# Nanobody designs against a LytTR family regulator

The target is the LytTR family transcriptional regulator DNA-binding domain-containing protein from Limosilactobacillus.

Target sequence: MNVNFSNILYISTTKFPHKLKIVTSNGQGEFSGDIKTIEQNYPLFFKASQSSLINLQNVETINTKKRLIKFSNNDYLKYSRSRSKELNNLYKSSQ

Starting nanobody, numbered sequentially along the chain: QVQLQESGGGLVQAGGSLRLSCAASGSTISTYYVGWYRQAPGKQRELVAHSTLNGKTIYADSVKGRFTISRDNAKNTVYLQMNSLKPEDTAVYYCNAQSDNIFGGGTNYWGQGTQVTVSS

Modelled complex:
């Protein structure tokens, strides 16, 4: 799979074991992998929950009351409570 | 392929400063996202500072205002200026270069690390 990081919005789990969904600005796809392995090998991703990695550069807004991340394609992801402080700090730093 | 080598670590007293260098060879890193990460014993590696191709920088909350990432593309080198060091900054510091084209051939490169130890 050959994907530019700048185009990636997020990677998430699917209902199938070891199959991940990748969502980009140009479309989406599926590939074999695990969130843990991707996080370990590609530290530019931020782990928003046990089931998702995001590219902070492509976050449009964050709703801290609902714990929702909005992306430019109008997709939303919910982030875990334990990630709130780090996510918000890193997001403010990237602005 | 890129090789990264960190230098500039060492022992320093709290309140002191260090400047880490990461020399890249094999290819230019001007088209890479570059960053510094650190790992303390028994802990997971964490982001310290990261720079995009456009020069945007991101810092971990714990180092914001004290550390500055920079790059010198002519020297193919990334720097981390660390000021007002605290014992909590003690860790092995790793340089990272990640190409925009991930999962393909131009992936993700790590240095071997340089130890920073801050005494109280």
């Amino acid at each position: 799979m050959n994907v530019n990081f700048s185009n990636i919005l997020y990677i998430s789990t699917t209902k199938f074991p070891h199959k991940l969904k990748i969502v980009t600005s140009n479309g989406q796809g599926e590939f074999s992998g695990d969130i843990k392995t991707i996080e370990q090998n590609y530290p530019l991703f931020f782990k928003a929950s046990q089931s998702s990695l995001i590219n902070l550069q492509n976050v449009e807004t964050i709703n801290t009351k609902k714990r929702l991340i909005k992306f430019s394609n109008n997709d939303y992801l919910k982030y875990s409570r334990s990630r709130s402080k780090e996510l918000n700090n890193l997001y403010k730093s990237s602005q | 392929q890129v090789q990264l080598q960190e230098s500039g670590g060492g022992l320093v007293q709290a309140g002191g400063s260090l400047r880490l260098s990461c020399a890249a060879s094999g290819s230019t890193i001007s088209t890479y996202y570059v960053g510094w990460y650190r790992q303390a014993p028994g802990k997971q590696r964490e982001l310290v500072a990261h720079s995009t191709l456009n020069g945007k920088t991101i810092y971990a909350d714990s180092v914001k205002g004290r550390f500055t990432i920079s790059r010198d593309n002519a020297k193919n080198t990334v720097y981390l200026q660390m000021n007002s060091l605290k014992p909590e900054d003690t860790a092995v510091y790793y340089c990272n270069a990640q190409s925009d084209n991930i999962f393909g051939g131009g992936t993700n490169y790590w240095g071997q690390g340089t130890q920073v130890t801050v005494s109280s």

All structures and outcomes here are computed predictions, and none has been measured in the laboratory.

## CDR3 and CDR1 at the target's nonpolar side chains

What happens with Asn101Leu and Ile102Phe in the binder's CDR3? Asn101 hydrogen-bonds to target Asn2, while Ile102 pairs backbones with target Val3 and rests against Phe5, Ile8, Tyr42 and Phe45.

Prediction: Binding is essentially unchanged, so the starting sequence remains the working design. Leu101 merely leans on Asn2. Phe102 keeps the backbone bond and reaches target Ile11, Ile22 and Ile38, but leaves Phe5, and binder Phe103 loses target Tyr42. Gains and losses may cancel.

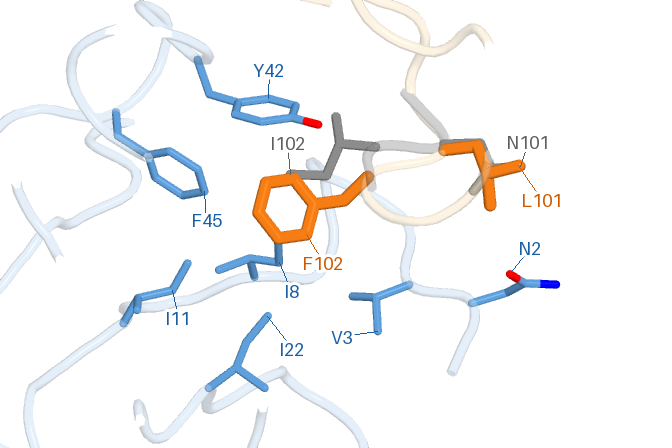
Ile102Phe and Asn101Leu near target Asn2, Val3, Ile8, Tyr42 and Phe45, with old side chains gray, new ones orange and target residues blue. Here and below, any dashes link polar atoms that lie close in one sampled model; the text counts only contacts that most of the models share.

What does Tyr33Leu do in CDR1, where the binder's tyrosine lies against target Phe5 and Leu44?

Prediction: The design ranks about level and is not kept. Leucine touches the same partners, suggesting that a sizeable nonpolar side chain serves here without needing a ring or hydroxyl.

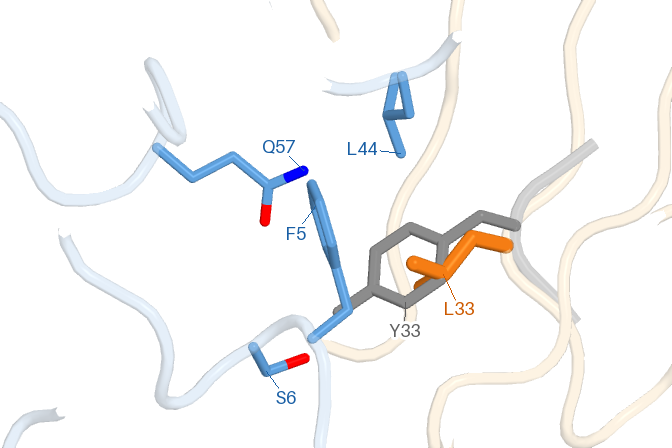
Tyr33Leu beside target Phe5 and Leu44.

How does the binder fare with Tyr59Asn, Ile102Thr and Phe103Ile? Tyr59 in CDR2 makes a backbone hydrogen bond to target Ser93, Ile102 sits among nonpolar side chains, and Phe103 meets target Met1, Ile22 and Tyr42.

Prediction: It ranks worse, and the model cannot place it reliably. Shrinking both CDR3 side chains and making one polar may leave the hydrophobic patch underfilled, though no replacement is isolated.

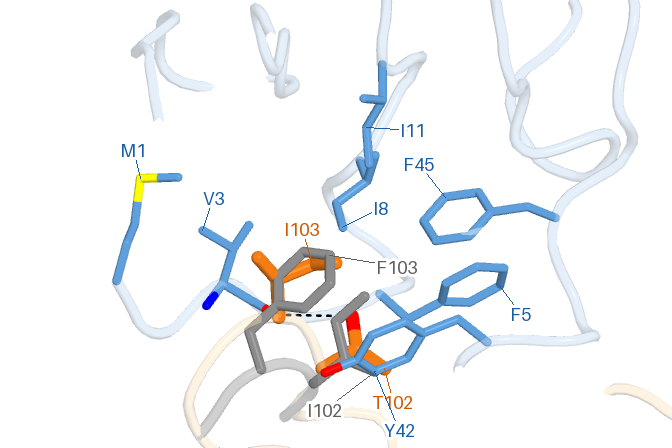
Phe103Ile and Ile102Thr near target Met1, Phe5, Ile8, Tyr42 and Phe45.

## CDR3 along the target's N-terminal segment

Does Gly105Glu matter, given that this binder glycine has no lasting contact with the target?

Prediction: Binding is greatly improved in the model, and this becomes the working design. The contacts do not explain it: Glu105 also stays clear of the target, while binder Asn101 and Ile102 lose their links to target Asn2 and Ile8, respectively. Replacing glycine might restrict the loop to a useful shape.

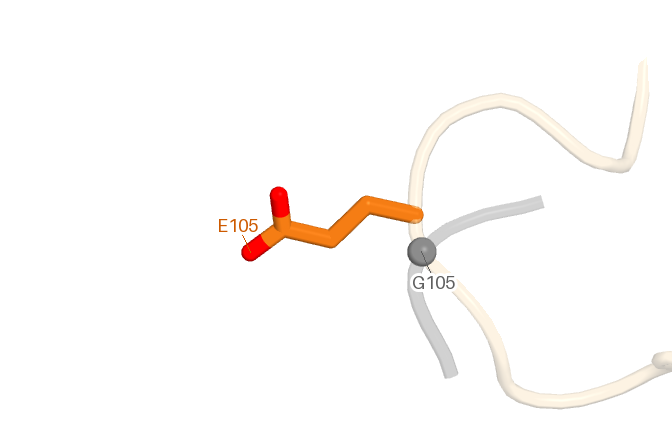
Gly105Glu, with no target residue close enough to be drawn.

What follows from His50Phe, Thr57Asn and Phe103Tyr? In CDR2, His50 grazes target Leu44 and Thr57 grazes Ser93, while binder Phe103 now lies against target Met1, Tyr42 and Phe45.

Prediction: The design ranks far worse, with no dependable binding arrangement. A hydroxyl at 103 may be costly in nonpolar surroundings, but the CDR2 replacements could also be responsible.

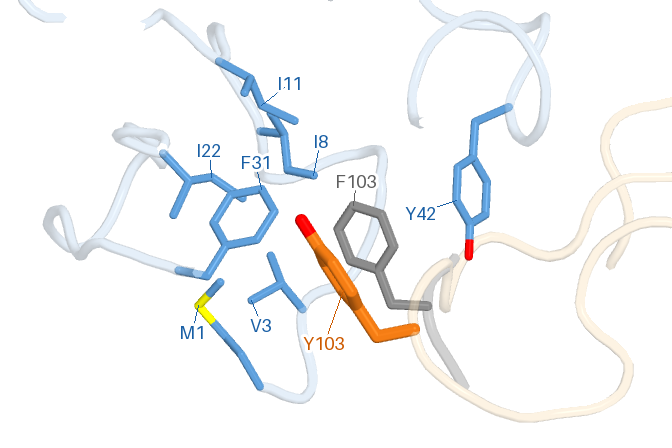
Phe103Tyr near target Met1, Val3, Ile11 and Tyr42.

What is the effect of Asp100Glu alone? Binder Asp100 touches target Asn4 and Ser6, pairs backbones with Phe5, and hydrogen-bonds to Ser6 and the main chain of both Phe5 and Ser6.

Prediction: Modelled binding is reduced, so aspartate stays. Glutamate preserves the hydrogen bonds but packs less against Ser6, while binder Asn101 regains target Asn2. Such small shifts give no clear reason, and the longer side chain may just fit this version of the loop less well.

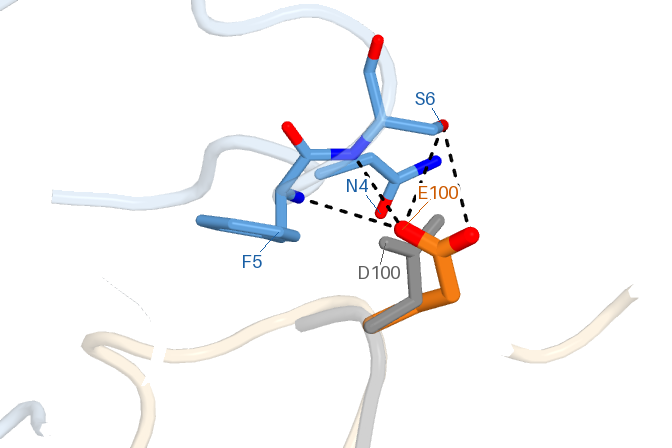
Asp100Glu beside target Asn4, Phe5 and Ser6.

What about Tyr59Ser, Asp100Leu and Asn108Gln together? Binder Tyr59 now only brushes target Asn89, Leu90 and Ser93, Asp100 bonds to target Phe5 and Ser6, and Asn108 bonds to the backbone of target Asn41.

Prediction: This combination ranks much worse. Ser59 makes a backbone bond to Ser93 and Gln108 adds a bond to target Gln40, but Leu100 retains only the backbone pairing with Phe5. Binder Phe103 also leaves target Tyr42 and Phe45. Losing the carboxylate's hydrogen bonds is a plausible cause, since leucine's side chain cannot make them.

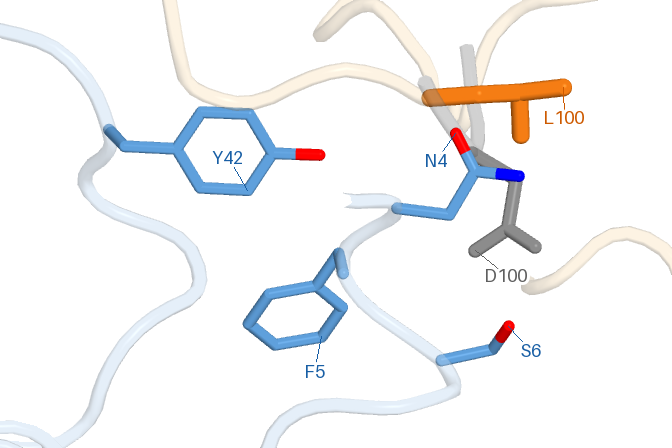
Asp100Leu near target Asn4, Phe5, Ser6 and Tyr42.

How do Asn101Arg and Gly104Val affect the binder? Asn101 now skims target Asn2, Val3 and Asn4, and Gly104 has no stable partner.

Prediction: The pair ranks better and joins the working design. Arg101 hydrogen-bonds to Asn2, and Val104 packs against that same residue. Binder Ile102 recovers target Ile8, Phe103 gains target Val3, and framework Lys64 bonds to target Ser93. The loop probably sits more snugly, though the credit cannot be divided.

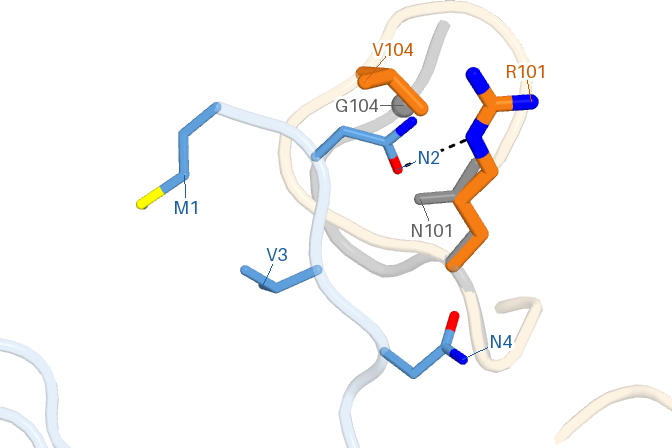
Asn101Arg and Gly104Val beside target Met1, Asn2, Val3 and Asn4.

What comes of pairing Asp100Glu with Phe103Asp? Binder Asp100 holds target Phe5 and Ser6, while Phe103 nestles among target Met1, Val3, Ile11, Ile38, Tyr42 and Phe45.

Prediction: Computed binding is sharply reduced. Glu100 keeps most of the hydrogen bonding, but Asp103 only skirts Met1 and Asn2. Trading a well-enclosed ring for a small charged group is the likelier problem, although glutamate may contribute.

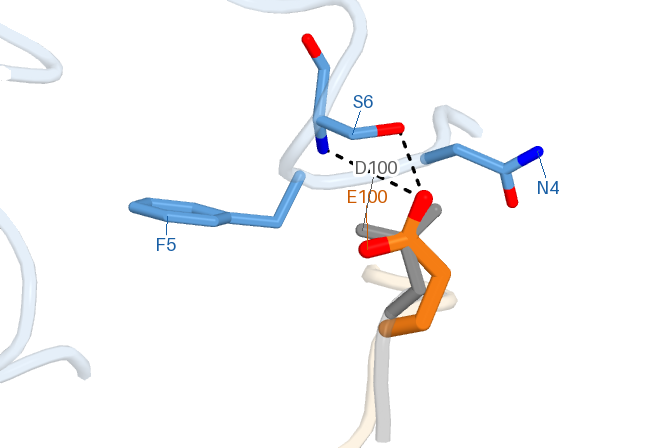
Asp100Glu alongside target Asn4, Phe5 and Ser6.

Where do Tyr59Asp, Asp100Val and Ile102Gly leave the binder? Tyr59 lightly touches target Asn89 and Leu90, Asp100 bonds to target Phe5 and Ser6, and Ile102 contacts target Val3, Phe5, Ile8, Tyr42 and Phe45.

Prediction: It ranks far worse, and its position on the target is uncertain. Valine cannot supply side-chain hydrogen bonds and glycine has no side chain to bury, so polar and nonpolar anchoring probably suffer together.

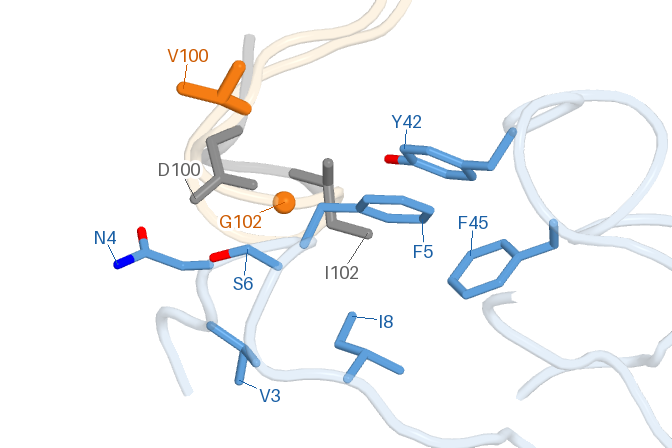
Ile102Gly and Asp100Val near target Val3, Phe5, Ser6, Ile8 and Tyr42.

What happens with Arg101Leu and Ile102Lys? Binder Arg101 bonds to target Asn2, and Ile102 occupies the hydrophobic patch around target Phe5 and Ile8.

Prediction: The ranking drops steeply, and no trustworthy complex emerges. Leu101 appeared earlier in a design that held level, so suspicion falls on lysine, whose charge would be hard to bury here.

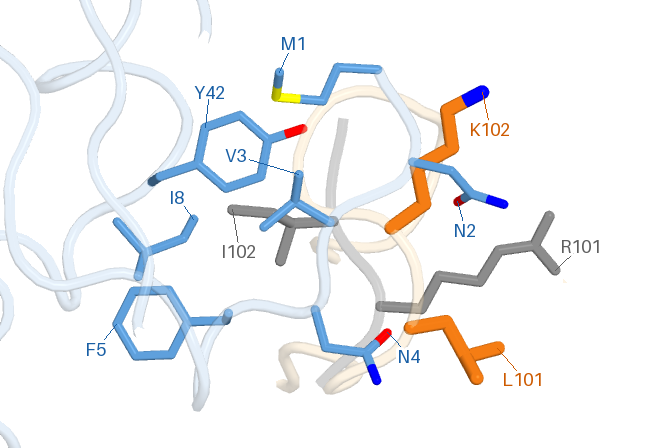
Ile102Lys and Arg101Leu near target Asn2, Phe5, Ile8 and Tyr42.

## The CDR loops around the target's Phe5, Tyr42 and Leu44

How does the binder respond to Tyr33Thr and His50Leu? Both original residues touch target Leu44, and Tyr33 also covers target Phe5.

Prediction: Expected binding is greatly reduced. Both new residues still meet Leu44, but Thr33 misses Phe5, and binder Lys64 loses its bond to target Ser93. Threonine may be too short to span what tyrosine and leucine could, though Leu50 may share the blame.

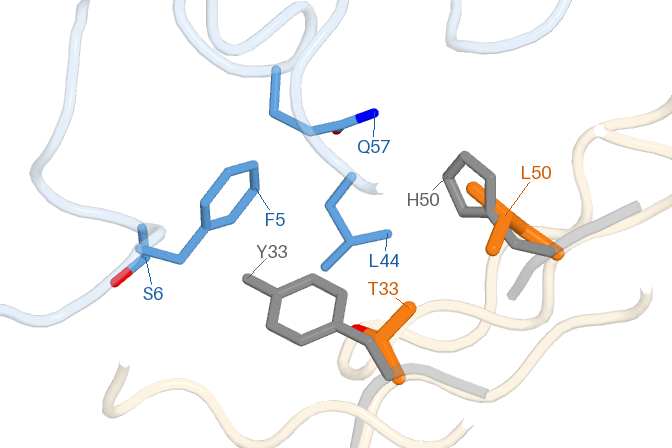
Tyr33Thr and His50Leu beside target Phe5 and Leu44.

What do Asp100Glu, Thr107Ser and Asn108Ser do together? Binder Asp100 bonds to target Phe5 and Ser6, and Thr107 has no consistent contact. Asn108 bonds to target Asn41's backbone and touches Tyr42.

Prediction: Modelled binding is improved, and all three enter the working design. Ser107 hydrogen-bonds to Tyr42, Ser108 preserves its predecessor's contacts, and Glu100 still holds Ser6. Binder Asn96 and Gln98 gain target Pro43 and Tyr42, respectively. The smaller serines may let the loop settle closer. Glutamate alone ranked worse earlier, so it may simply be tolerated here.

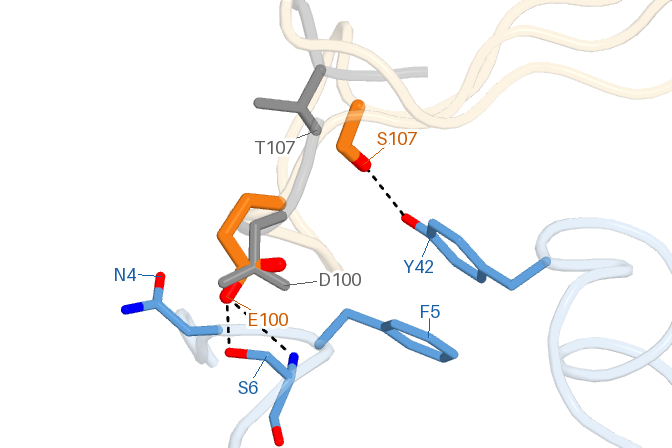
Asp100Glu and Thr107Ser with target Asn4, Phe5, Ser6 and Tyr42.

What results from Lys56Ala, Gln98Arg and Val104Asp? Lys56 in CDR2 touches target Gln95 and bonds to its backbone, binder Gln98 lies against target Tyr42 and Leu44, and Val104 meets target Asn2.

Prediction: The design ranks much worse and cannot be positioned with confidence. Alanine cannot make lysine's bond, and new charges arrive at two packing positions. Any of these could be responsible.

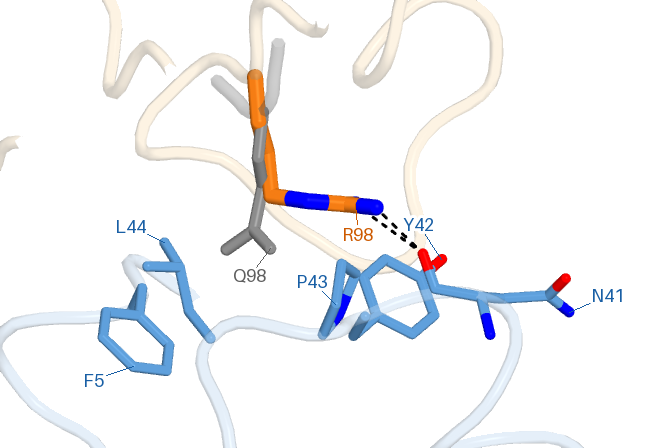
Gln98Arg near target Phe5, Tyr42, Pro43 and Leu44.

What is the outcome of Thr52Leu and Ile102Val? Thr52 in CDR2 touches target Gln57, while binder Ile102 contacts target Phe5, Ile8, Tyr42 and Phe45.

Prediction: Computed binding is about the same, and neither is adopted. Val102 keeps its backbone bond and packs against target Val3, but gives up Ile8 and Phe45. Leu52 additionally reaches target Ser94, and framework Tyr37 bonds to target Pro43's backbone, perhaps offsetting the smaller anchor.

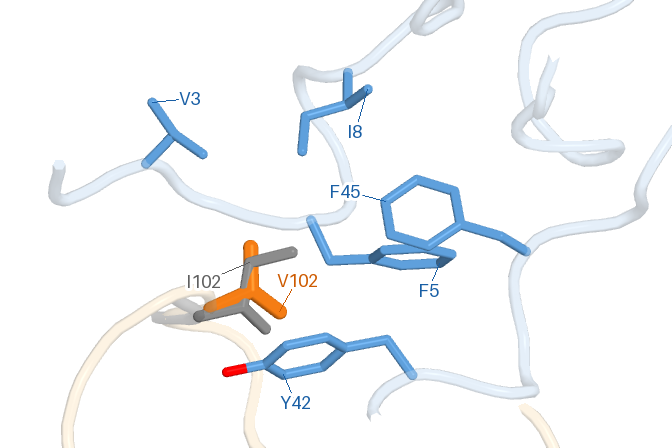
Ile102Val among target Val3, Phe5, Ile8, Tyr42 and Phe45.

How do Phe103Tyr and Ser108Gln fare? Binder Phe103 fills the nonpolar site between target Met1, Ile38 and Phe45, and Ser108 touches target Tyr42 and bonds to Asn41's backbone.

Prediction: They rank far worse. Tyr103 keeps a backbone bond to Tyr42 but loses the ring's packing, while Gln108 holds Asn41 and leaves Tyr42. The site may reject a hydroxyl, though both replacements have appeared only in poorly ranked combinations and neither is isolated.

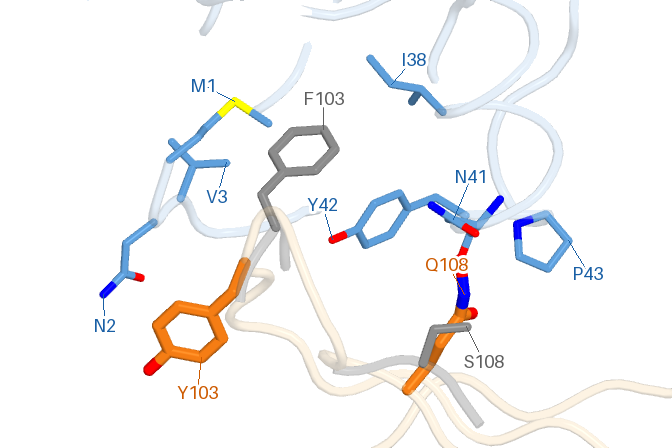
Phe103Tyr and Ser108Gln near target Met1, Ile38, Asn41 and Tyr42.

What changes with Tyr33Asp, Leu53Phe and Ile102Met? Binder Tyr33 covers target Phe5 and Leu44, Leu53 in CDR2 grazes target Ser6, and Ile102 sits in the hydrophobic patch.

Prediction: Binding is reduced in the model. Asp33 loses Phe5, Phe53 finds no regular partner, and Met102 keeps most of its packing but misses target Ile8. Binder Thr52 also loses target Gln57. As with threonine, a short polar residue at 33 is a reasonable suspect.

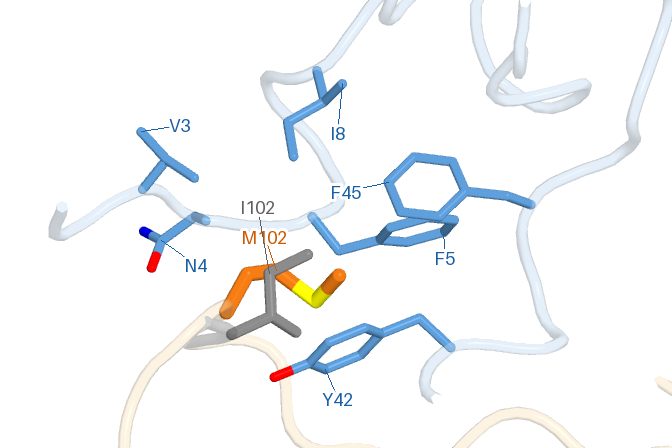
Ile102Met among target Val3, Phe5, Ile8, Tyr42 and Phe45.

What does Arg101Ala do, where the binder's arginine touches and hydrogen-bonds to target Asn2?

Prediction: The ranking hardly moves, and arginine stays. Ala101 makes only glancing contact with target Asn2, Val3 and Asn4, so the hydrogen bond appears dispensable. This hints that Val104 mattered more in the earlier pair, although it was never tried alone.

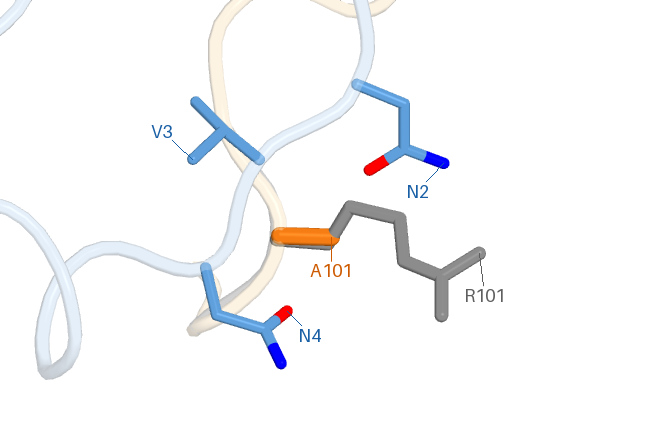
Arg101Ala beside target Asn2, Val3 and Asn4.

## The whole interface

The best design carries Asp100Glu, Asn101Arg, Gly104Val, Gly105Glu, Thr107Ser and Asn108Ser. It ranks far better than the start, and its interface is predicted with confidence.

Final nanobody: QVQLQESGGGLVQAGGSLRLSCAASGSTISTYYVGWYRQAPGKQRELVAHSTLNGKTIYADSVKGRFTISRDNAKNTVYLQMNSLKPEDTAVYYCNAQSERIFVEGSSYWGQGTQVTVSS

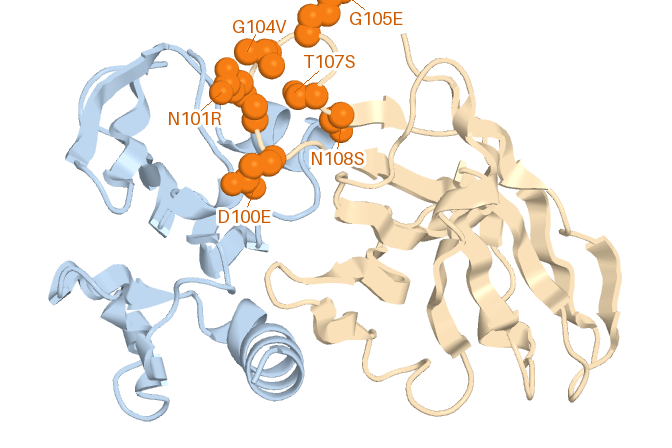
The final complex, with the target pale blue, the binder pale orange and side chains that differ from the start as orange spheres.

The predictions favor a CDR3 that pairs backbones with target Val3 and Phe5 and buries nonpolar side chains near Tyr42 and Phe45. Binder position 103 does best with phenylalanine. Position 102 suits isoleucine, with valine or phenylalanine tolerated in the combinations tried. Position 100 favors a carboxylate toward target Ser6, and whether glutamate serves seems to depend on the rest of the loop.

Around this core, the predictions favor glutamate over glycine at binder 105, valine at 104, and serines at 107 and 108 near target Asn41 and Tyr42, while 101 is permissive. Position 33 needs enough nonpolar bulk to span target Phe5 and Leu44. Judging mostly from combined replacements, the choices to avoid are polar residues or glycine at 102, a charge or hydroxyl at 103, nonpolar residues at 100, and short polar residues at 33.